The target is a nuclear transport factor 2 family protein from bacteria, and the binder is a 90-residue designed miniprotein.

Target sequence: MSMNRAQALTALLGLPLLAQASAAEDATLALLRTQADRWDQAIVAKDRAAIEANMGADFRQIDGAGNLEDKASFVAGLLDPQLQIEPYTVEDFEIRLYGEVALLSGRTRMRGRYAGKAFESHYRYIDVYVRRNGIWQIVSVQISKIAP

Starting binder sequence: RRRALERRAERLKRRAERLLRRAERQGASPEIEAALAAIAFELWWFLRIFRSRRGRDDDDDDDAFGLTEEDLDDYEDELDDLAEELRRQR

This is the structural model for those sequences.
């Protein structure tokens, strides 16, 4: 039997703040996991609109070699016809929430083709999401290469 | 300088590509082929960014957030190691 309306109002108003924050946190974690998965799929599919929609206009990446690039340059690289990225999964995935900022980290063994030649890149990353105007967007990526 | 870094990065990318062709011809392990292709890809990504920043006004910090001579030394060392491993696998 679900709580009646009076009990629901009492639960919301009378619940310890920590219990309500935990439920909201869980919903945010689930949203961000789904959003990150969809961005990965959009990247593999070269879906420019979906890729860009997840990104803040102020996005920057620091790649494993220390190169800094902005949103336009990063998206152009992902869409380059010489590059095909195979579907990939993320290991050691973790989200840490700090109010309107989320740190998403993980480890990826990315495989793909560059100019027709198969390659593999193994790296650990941190993706920084910020929530602005009710939506989460990625604003920074940093990659650290893992040696073979 | 900036032009010297670009030329060296291009040479290292071409070397990685040559080593990869050699590895494919001799039937080297997939791990070695993947490592060589990764180096070529990484240098290609760098060169793309590096060339797009050429000619930007007020860009006077060539080494702040990009490949340095030390980074290229590391790539060269890795290529040297992989070339030796290719010889051992023959």
């Amino acid at each position: 039997m679900s709580m009646n309306r009076a009990q629901a109002l009492t639960a919301l108003l009378g619940l310890p703040l920590l219990a309500q924050a935990s439920a909201a946190e869980d919903a945010t974690l689930a949203l961000l996991r789904t959003q990150a998965d969809r961005w990965d799929q959009a990247i593999v599919a070269k879906d420019r609109a979906a890729i860009e929609a997840n990104m803040g206009a102020d996005f920057r990446q620091i790649d494993g070699a220390g190169n800094l690039e902005d949103k336009a340059s990063f998206v152009a690289g992902l869409l380059d016809p010489q590059l095909q990225i195979e579907p990939y999964t993320v290991e050691d995935f973790e989200i840490r929430l700090y109010g309107e900022v989320a740190l998403l980290s993980g480890r990826t063994r990315m495989r793909g083709r560059y100019a027709g030649k198969a390659f593999e890149s193994h790296y650990r990353y941190i993706d920084v999401y910020v929530r602005r105007n009710g939506i989460w967007q990625i604003v920074s990526v940093q990659i650290s290469k893992i040696a073979p | 300088r900036r032009r010297a870094l670009e030329r060296r990065a291009e040479r290292l990318k071409r070397r990685a590509e040559r080593l990869l062709r050699r590895a494919e011809r001799q039937g080297a392990s997939p791990e070695i082929e993947a490592a060589l292709a990764a180096i070529a890809f990484e240098l290609w990504w760098f060169l793309r960014i590096f060339r797009s920043r050429r000619g930007r006004d007020d860009d006077d910090d060539d080494d702040a957030f990009g490949l340095t001579e030390e980074d290229l030394d590391d790539y060269e060392d890795e290529l040297d190691d992989l070339a030796e491993e290719l010889r051992r696998q023959r």

Every structure and every effect I describe is computed, resting on how a structure prediction model rates the interface; nothing here has been measured.

Our first candidate is L67V, in a binder loop. L67 rests its side chain against the target's A65, while its backbone hydrogen-bonds to the target's N67. The L67V variant is predicted to bind the target about as well, so the best design so far is still the starting one. V67 now leans on N67 without that backbone hydrogen bond, and Y75 of the binder picks up contact with A65. Perhaps one modest greasy side chain simply stands in for another.

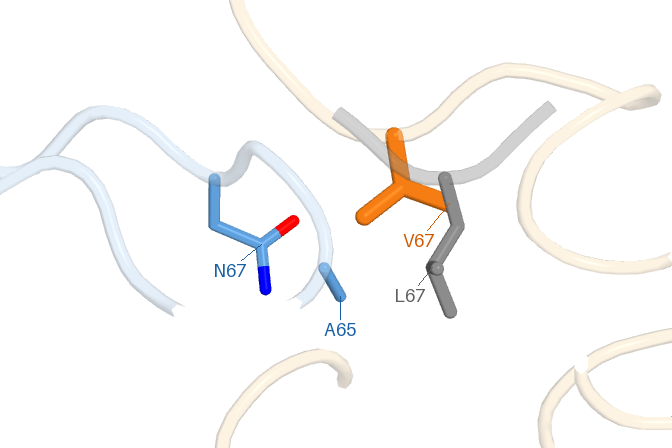
Close-up of L67V, with the old side chain gray, the new one orange, and the target's A65 and N67 blue. In every panel, a dashed line is a polar contact in that particular model; the text counts only contacts that most of the models share.

The next candidate is R48E, on the binder's second helix. R48 is busy: it forms a salt bridge with the target's E69, its side chain hydrogen-bonds to S73, both side chain and backbone, and it also lies against G77. Summary line for R48E and predicted binding to the target: direction downward, by a large step. We keep R48. The model no longer places the complex with confidence, so there are no new contacts to read. The likely reason is charge, since the substitution puts a negative side chain where a positive one was paired with an acid.

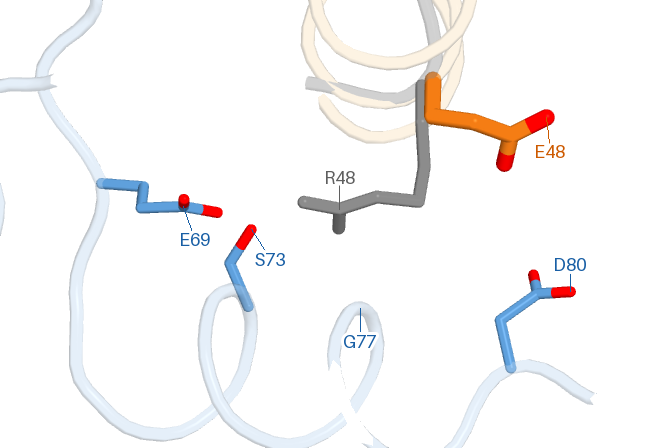
Close-up of R48E, laid onto the earlier design's pose, with the target's E69, S73, G77 and D80.

Now W45T, also on helix 2. W45 hydrogen-bonds to the target's E69 and packs against E69, F74 and G77. Model output for W45T: impaired predicted binding to the target. The tryptophan stays. T45 only grazes D63 and N67, and the neighboring L67 loses its backbone hydrogen bond to N67. My inference is size: threonine is too small to cover what the tryptophan covered.

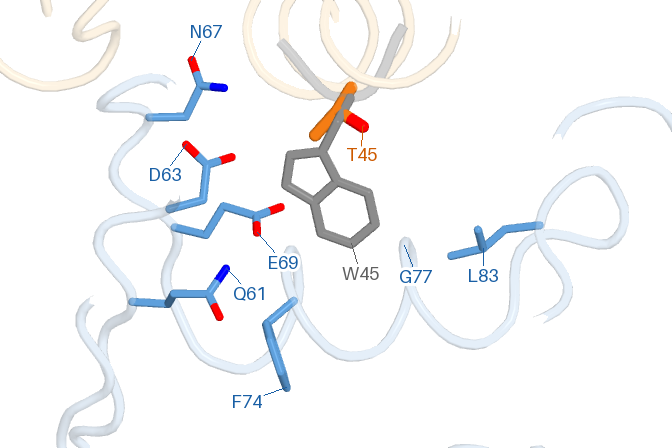
Close-up of W45T, with the target's Q61, D63, N67, E69, F74, G77 and L83.

Same position, different chemistry: W45R. The residue being replaced is again the tryptophan that touches E69, F74 and G77. Swapped into the best design so far, the W45R change is predicted to impair binding to the target, so it isn't carried forward. R45 does make salt bridges, with D63 and E69 of the target. But the contacts with F74 and G77 go, and so do E42's packing on K145 and L67's backbone hydrogen bond to N67. Presumably the new charge pairs don't repay the lost packing.

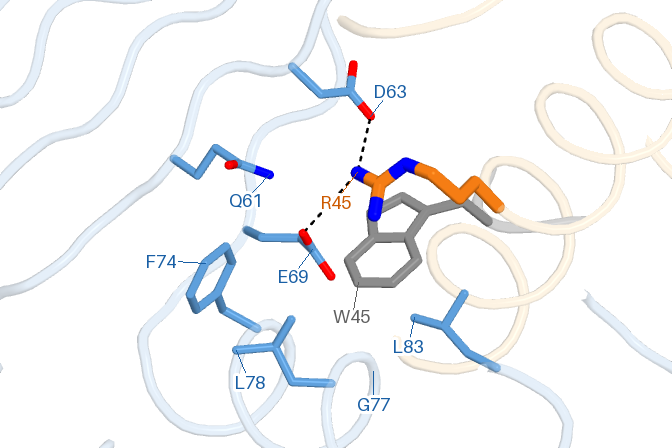
Close-up of W45R, with the target's Q61, D63, E69, F74, G77, L78 and L83.

Further back on helix 2 we try E42A. E42 packs on the target's K145 and forms a salt bridge with it. If E42A goes ahead, the best design so far is expected to be matched as a binder of the target, not beaten, so we leave it unchanged. A42 has no lasting contact with the target, while W44 of the binder gains a hydrogen bond to Q82. The salt bridge may be worth little here, perhaps because a charge pair at a protein's surface competes with water.

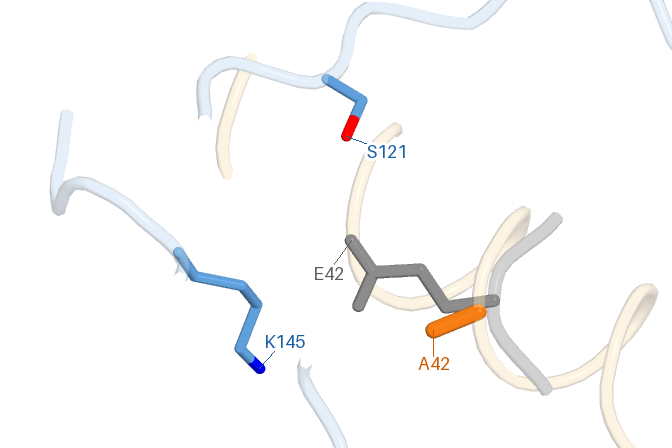
Close-up of E42A, with the target's S121 and K145.

Back to the loop, with G66H. The binder's G66 only skims the target's A65, G66 and N67. The predicted outcome of G66H is no real change in binding to the target, and the glycine is kept. H66 gains a hydrogen bond from its backbone to N67, but F65 gives up its packing on L68 and L67 its packing on A65. One reading is that these small gains and losses cancel.

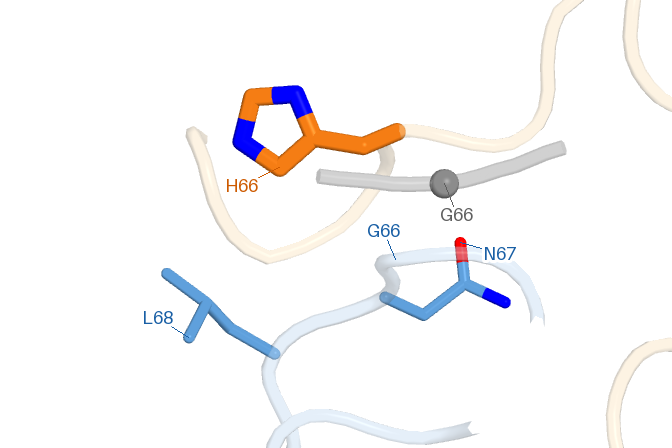
Close-up of G66H, with the target's G66, N67 and L68.

The next candidate is F41I, on helix 2. F41 sits among three of the target's residues, L83, Y114 and F119. The F41I variant is predicted to bind the target worse, and we go on with F41. I41 still packs on Y114 and F119 but no longer reaches L83. The smaller, non-aromatic side chain probably fills this greasy spot less well.

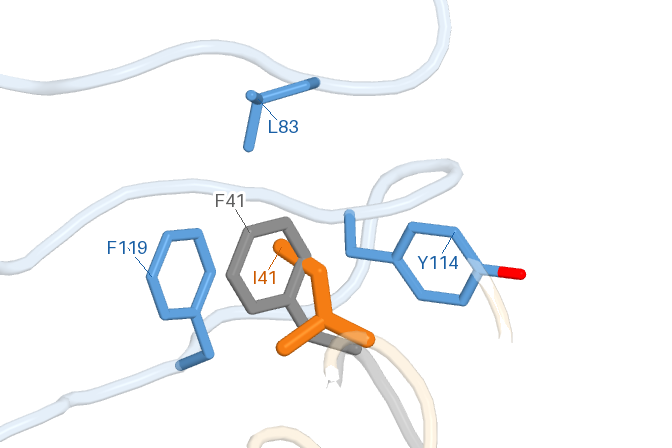
Close-up of F41I, with the target's L83, Y114 and F119.

We return to position 45 with W45F. You'll remember W45's hydrogen bond to E69 and its packing on E69, F74 and G77. Summary line for W45F and predicted binding to the target: direction downward, and steeply. The best design so far keeps its tryptophan. The model has no settled placement for this complex. Phenylalanine is smaller and can't offer a side-chain hydrogen bond, but that doesn't explain why it falls further than threonine did.

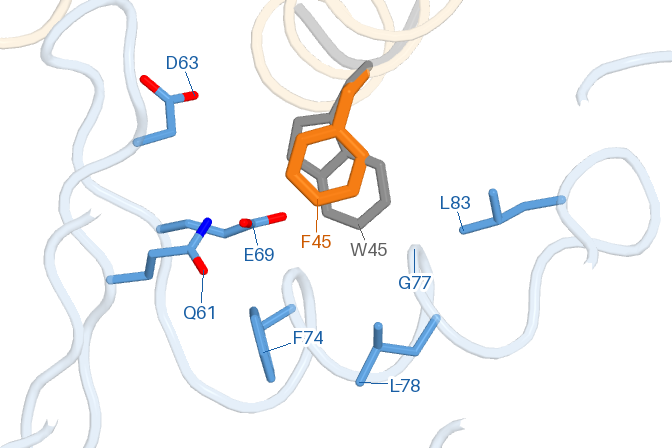
Close-up of W45F, with the target's Q61, D63, E69, F74, G77, L78 and L83.

On the third helix, the candidate is Y75E. Y75 lies at the edge, with only a light touch on the target's A65. Model output for Y75E: unaltered predicted binding to the target. Nothing is carried forward. E75 grazes A65 and K145, W44 gains a hydrogen bond to Q82, and L67 loses its packing on A65. A residue with so little contact probably has little to lose.

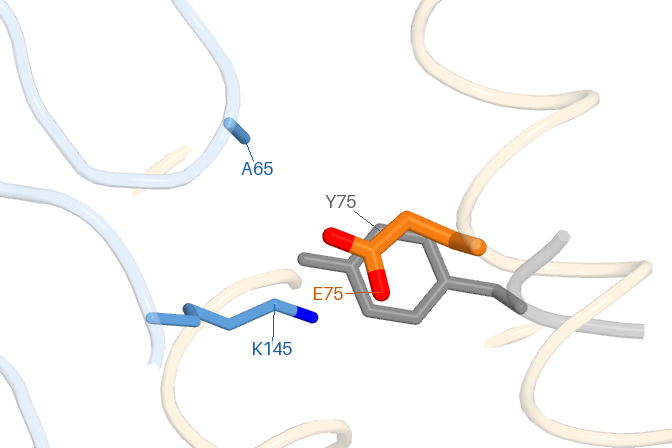
Close-up of Y75E, with the target's A65 and K145.

Now E42D, a shorter acid in place of the one that packs on K145 and pairs with it. Swapped into the best design so far, the E42D change is not predicted to alter binding to the target, and E42 remains. D42 keeps the salt bridge but not the packing, and the binder's R21 now sits near the target's K117, like charge beside like. The negative charge is preserved, which fits a flat result.

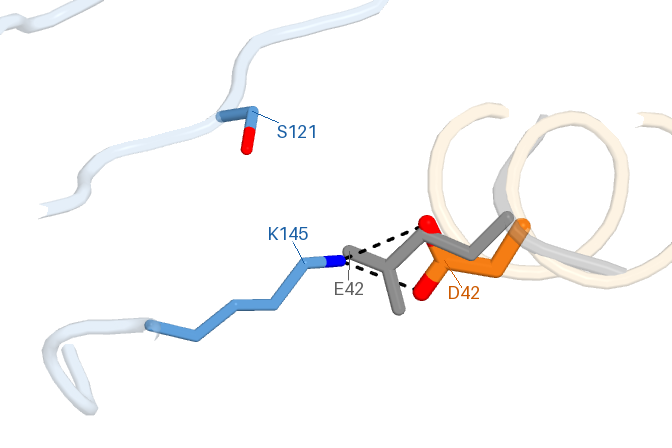
Close-up of E42D, with the target's S121 and K145.

One more at position 45: W45Y. It replaces the tryptophan that hydrogen-bonds to E69 and packs on E69, F74 and G77. If W45Y goes ahead, the best design so far is expected to remain the better binder of the target, by a wide margin, so the substitution is dropped. Once more the model can't settle on a confident complex. Tyrosine is aromatic and has a polar group, so those two features alone don't seem to be enough; the contacts don't tell us what is missing.

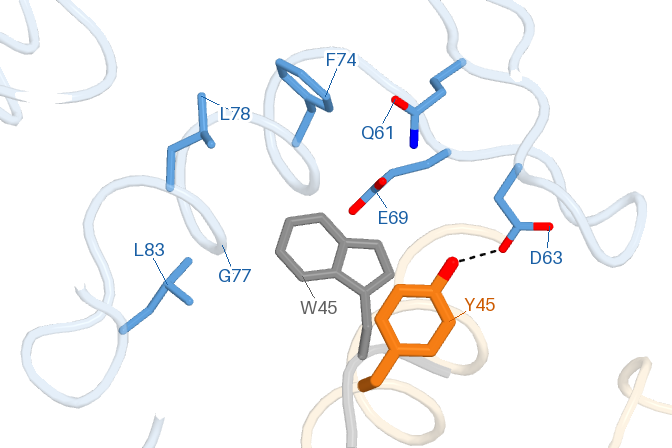
Close-up of W45Y, with the target's Q61, D63, E69, F74, G77, L78 and L83.

Farther along helix 2 comes S52F. S52 makes no lasting contact with the target. The predicted outcome of S52F is a gain in binding to the target, a plain one, and the best design so far now carries F52. The new ring packs on A72, S73 and A76. Elsewhere W44 gains a hydrogen bond to Q82 and R56 a salt bridge with D70, while A37 loses its packing on F119. The likely reason is that a large greasy side chain now covers small target residues that S52 left alone.

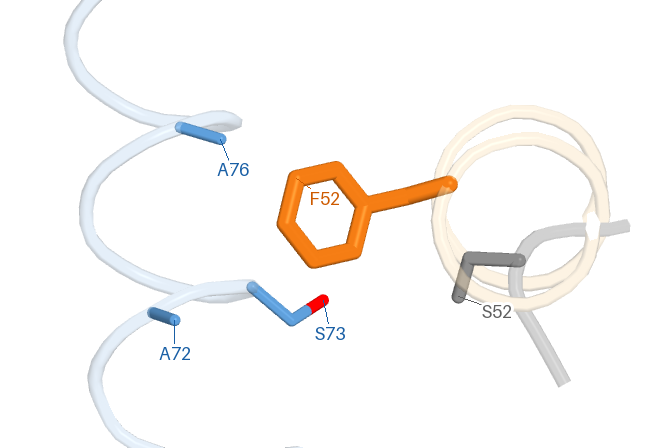
Close-up of S52F, with the target's A72, S73 and A76.

Onto that design we place A38L, near the start of helix 2. A38 just about reaches the target's E120. The A38L variant is predicted to bind the target better, and by a large step, so L38 joins F52 in the best design so far. L38 packs on F119, E120 and S121. L20 and E24 also pack on K117, and E24 forms a salt bridge with it. In exchange, E17 loses its contact with K117, W44 its hydrogen bond to Q82, and W45 its packing on E69. The added greasy bulk beside F119 is a plausible cause.

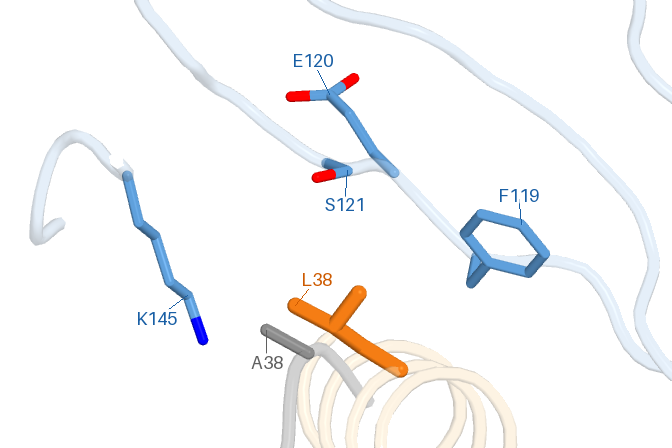
Close-up of A38L, with the target's F119, E120, S121 and K145.

In this new background we try L67H, in the loop. L67 now holds the target through its backbone hydrogen bond to N67. Summary line for L67H and predicted binding to the target: direction downward. Leucine stays. H67 merely grazes A65, and F46 loses its packing on D63 and A65, though W45 regains E69. The missing backbone hydrogen bond can't be the whole story, because L67V lost it too, in the earlier background, at no predicted cost. The lost F46 packing may contribute.

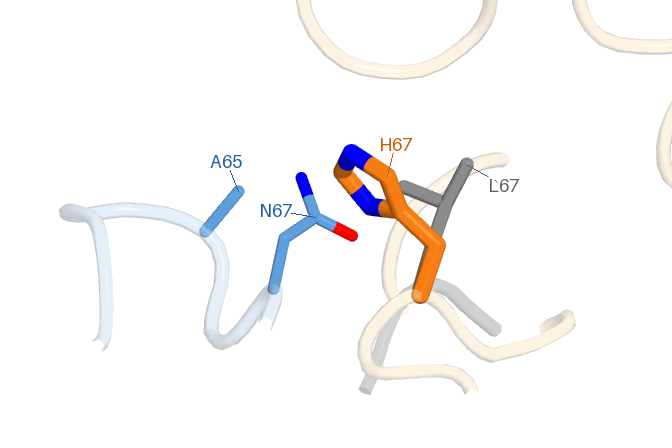
Close-up of L67H, with the target's A65 and N67.

The next candidate is F41Y. F41 still packs on L83, Y114 and F119. Model output for F41Y: unaltered predicted binding to the target. We stay with F41. Y41 touches the same three residues, which suggests that the aromatic ring does the work and the extra hydroxyl is tolerated.

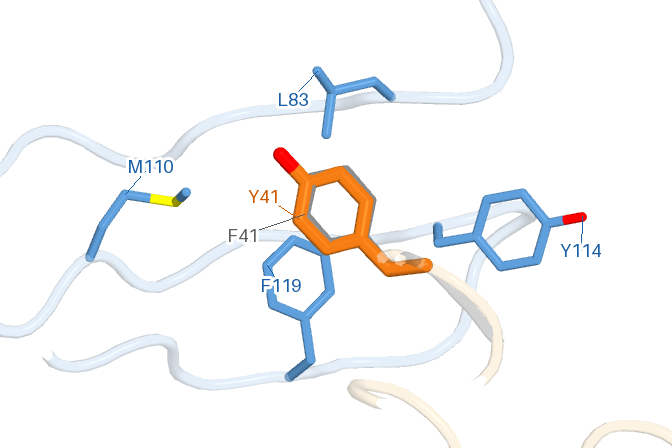
Close-up of F41Y, with the target's L83, M110, Y114 and F119.

E42D comes round again, this time alongside F52 and L38. E42 holds its salt bridge with K145. Swapped into the best design so far, the E42D change again is not predicted to alter binding to the target, and we leave E42 in place. D42 makes the same salt bridge, and W44 loses its packing on Q82. As before, keeping the charge seems to be enough.

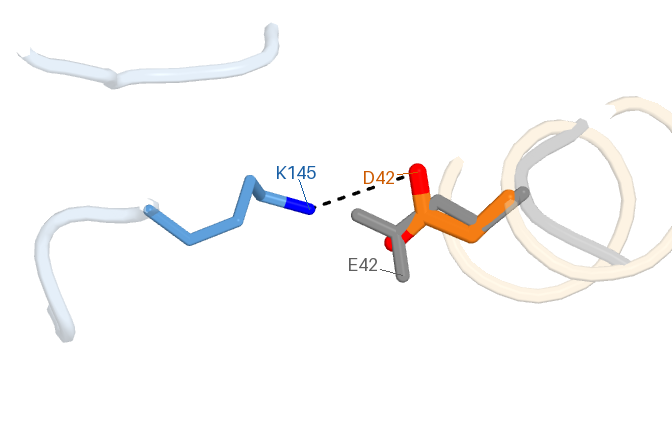
Close-up of E42D in the newer background, with the target's K145.

Next is R48N. R48 has kept all its partners: the salt bridge with E69, the hydrogen bonds to S73 and the packing on G77. If R48N goes ahead, the best design so far is expected to be much the better binder of the target, so the arginine stays. No confident placement comes back from the model. Asparagine is polar but shorter and uncharged, so it can't replace the salt bridge with E69, and that is the likely problem.

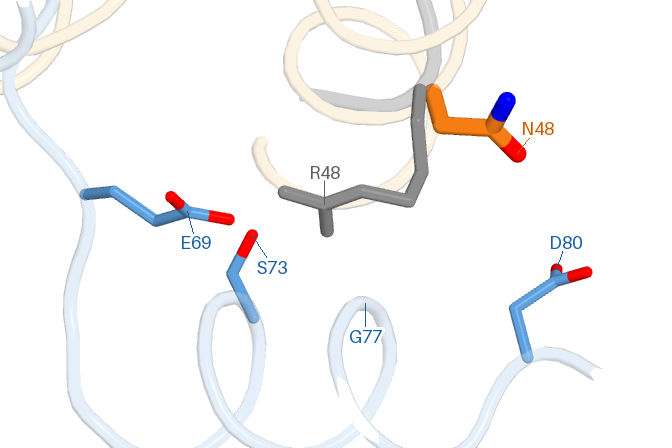
Close-up of R48N, laid onto the earlier design's pose, with the target's E69, S73, G77 and D80.

In the loop again, we test F65I. F65 only brushes the target's G66 and N67. The predicted outcome of F65I is no real change in binding to the target, and F65 is retained. I65 brushes N67 alone, while L67 gains packing on A65 and a backbone-to-backbone hydrogen bond with it. With so light a contact at the start, a flat result is no surprise.

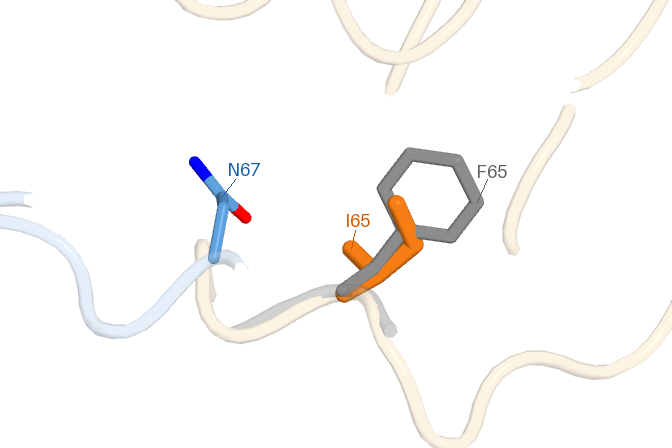
Close-up of F65I, with the target's N67.

And then F41L, at the position that packs on L83, Y114 and F119. The F41L variant is predicted to bind the target worse, so F41 holds its place. L41 keeps Y114 and F119 but loses L83, just as isoleucine did. F46 also lets go of D63 and A65, while A37 gains F119 and W45 gains E69. The shared loss of the ring and of L83 is the simplest explanation.

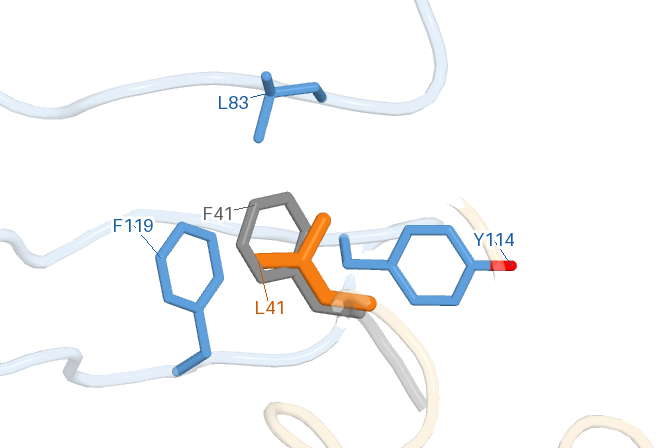
Close-up of F41L, with the target's L83, Y114 and F119.

That leaves the starting design plus S52F and A38L as the overall best, predicted to bind far better than the start.

Final binder sequence: RRRALERRAERLKRRAERLLRRAERQGASPEIEAALALIAFELWWFLRIFRFRRGRDDDDDDDAFGLTEEDLDDYEDELDDLAEELRRQR

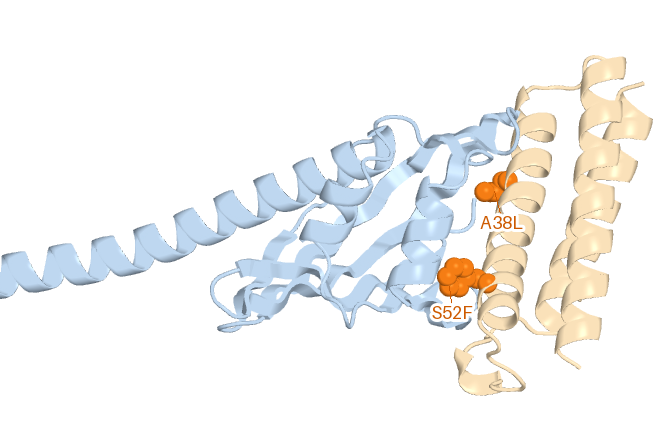
The whole final complex, with the target pale blue, the binder pale orange, and the side chains that differ from the start shown as orange spheres.

So what does this target want from a binder? The predictions favor a second helix that carries most of the interface. At position 48 they favor arginine, facing E69, S73 and G77; both substitutions that remove its positive charge are predicted to be very costly. At position 45 they favor tryptophan against F74 and G77. Threonine, arginine, phenylalanine and tyrosine all fall short, for reasons the contacts only partly explain. At position 41 they favor an aromatic ring against L83, Y114 and F119: phenylalanine or tyrosine, rather than isoleucine or leucine.

The two gains share a theme, which is putting greasy bulk where the binder had a small side chain near the target. Phenylalanine at 52 covers A72, S73 and A76, and leucine at 38 covers F119, E120 and S121. Each was tested as a single substitution, though neighboring contacts shifted as well, and L38 was only tried with F52 already present.

Other positions look more forgiving. An acid at 42 suits K145, but alanine did as well in the starting design, so that salt bridge seems optional. Positions 65, 66 and 75 each accepted the one substitution tried. At 67, valine is tolerated and histidine is not, though they were tested in different backgrounds.

What to avoid, then, is losing the positive charge at 48, replacing the tryptophan at 45, or trading the ring at 41 for a smaller greasy side chain. And a new salt bridge shouldn't be expected to make up for lost packing, as W45R suggests.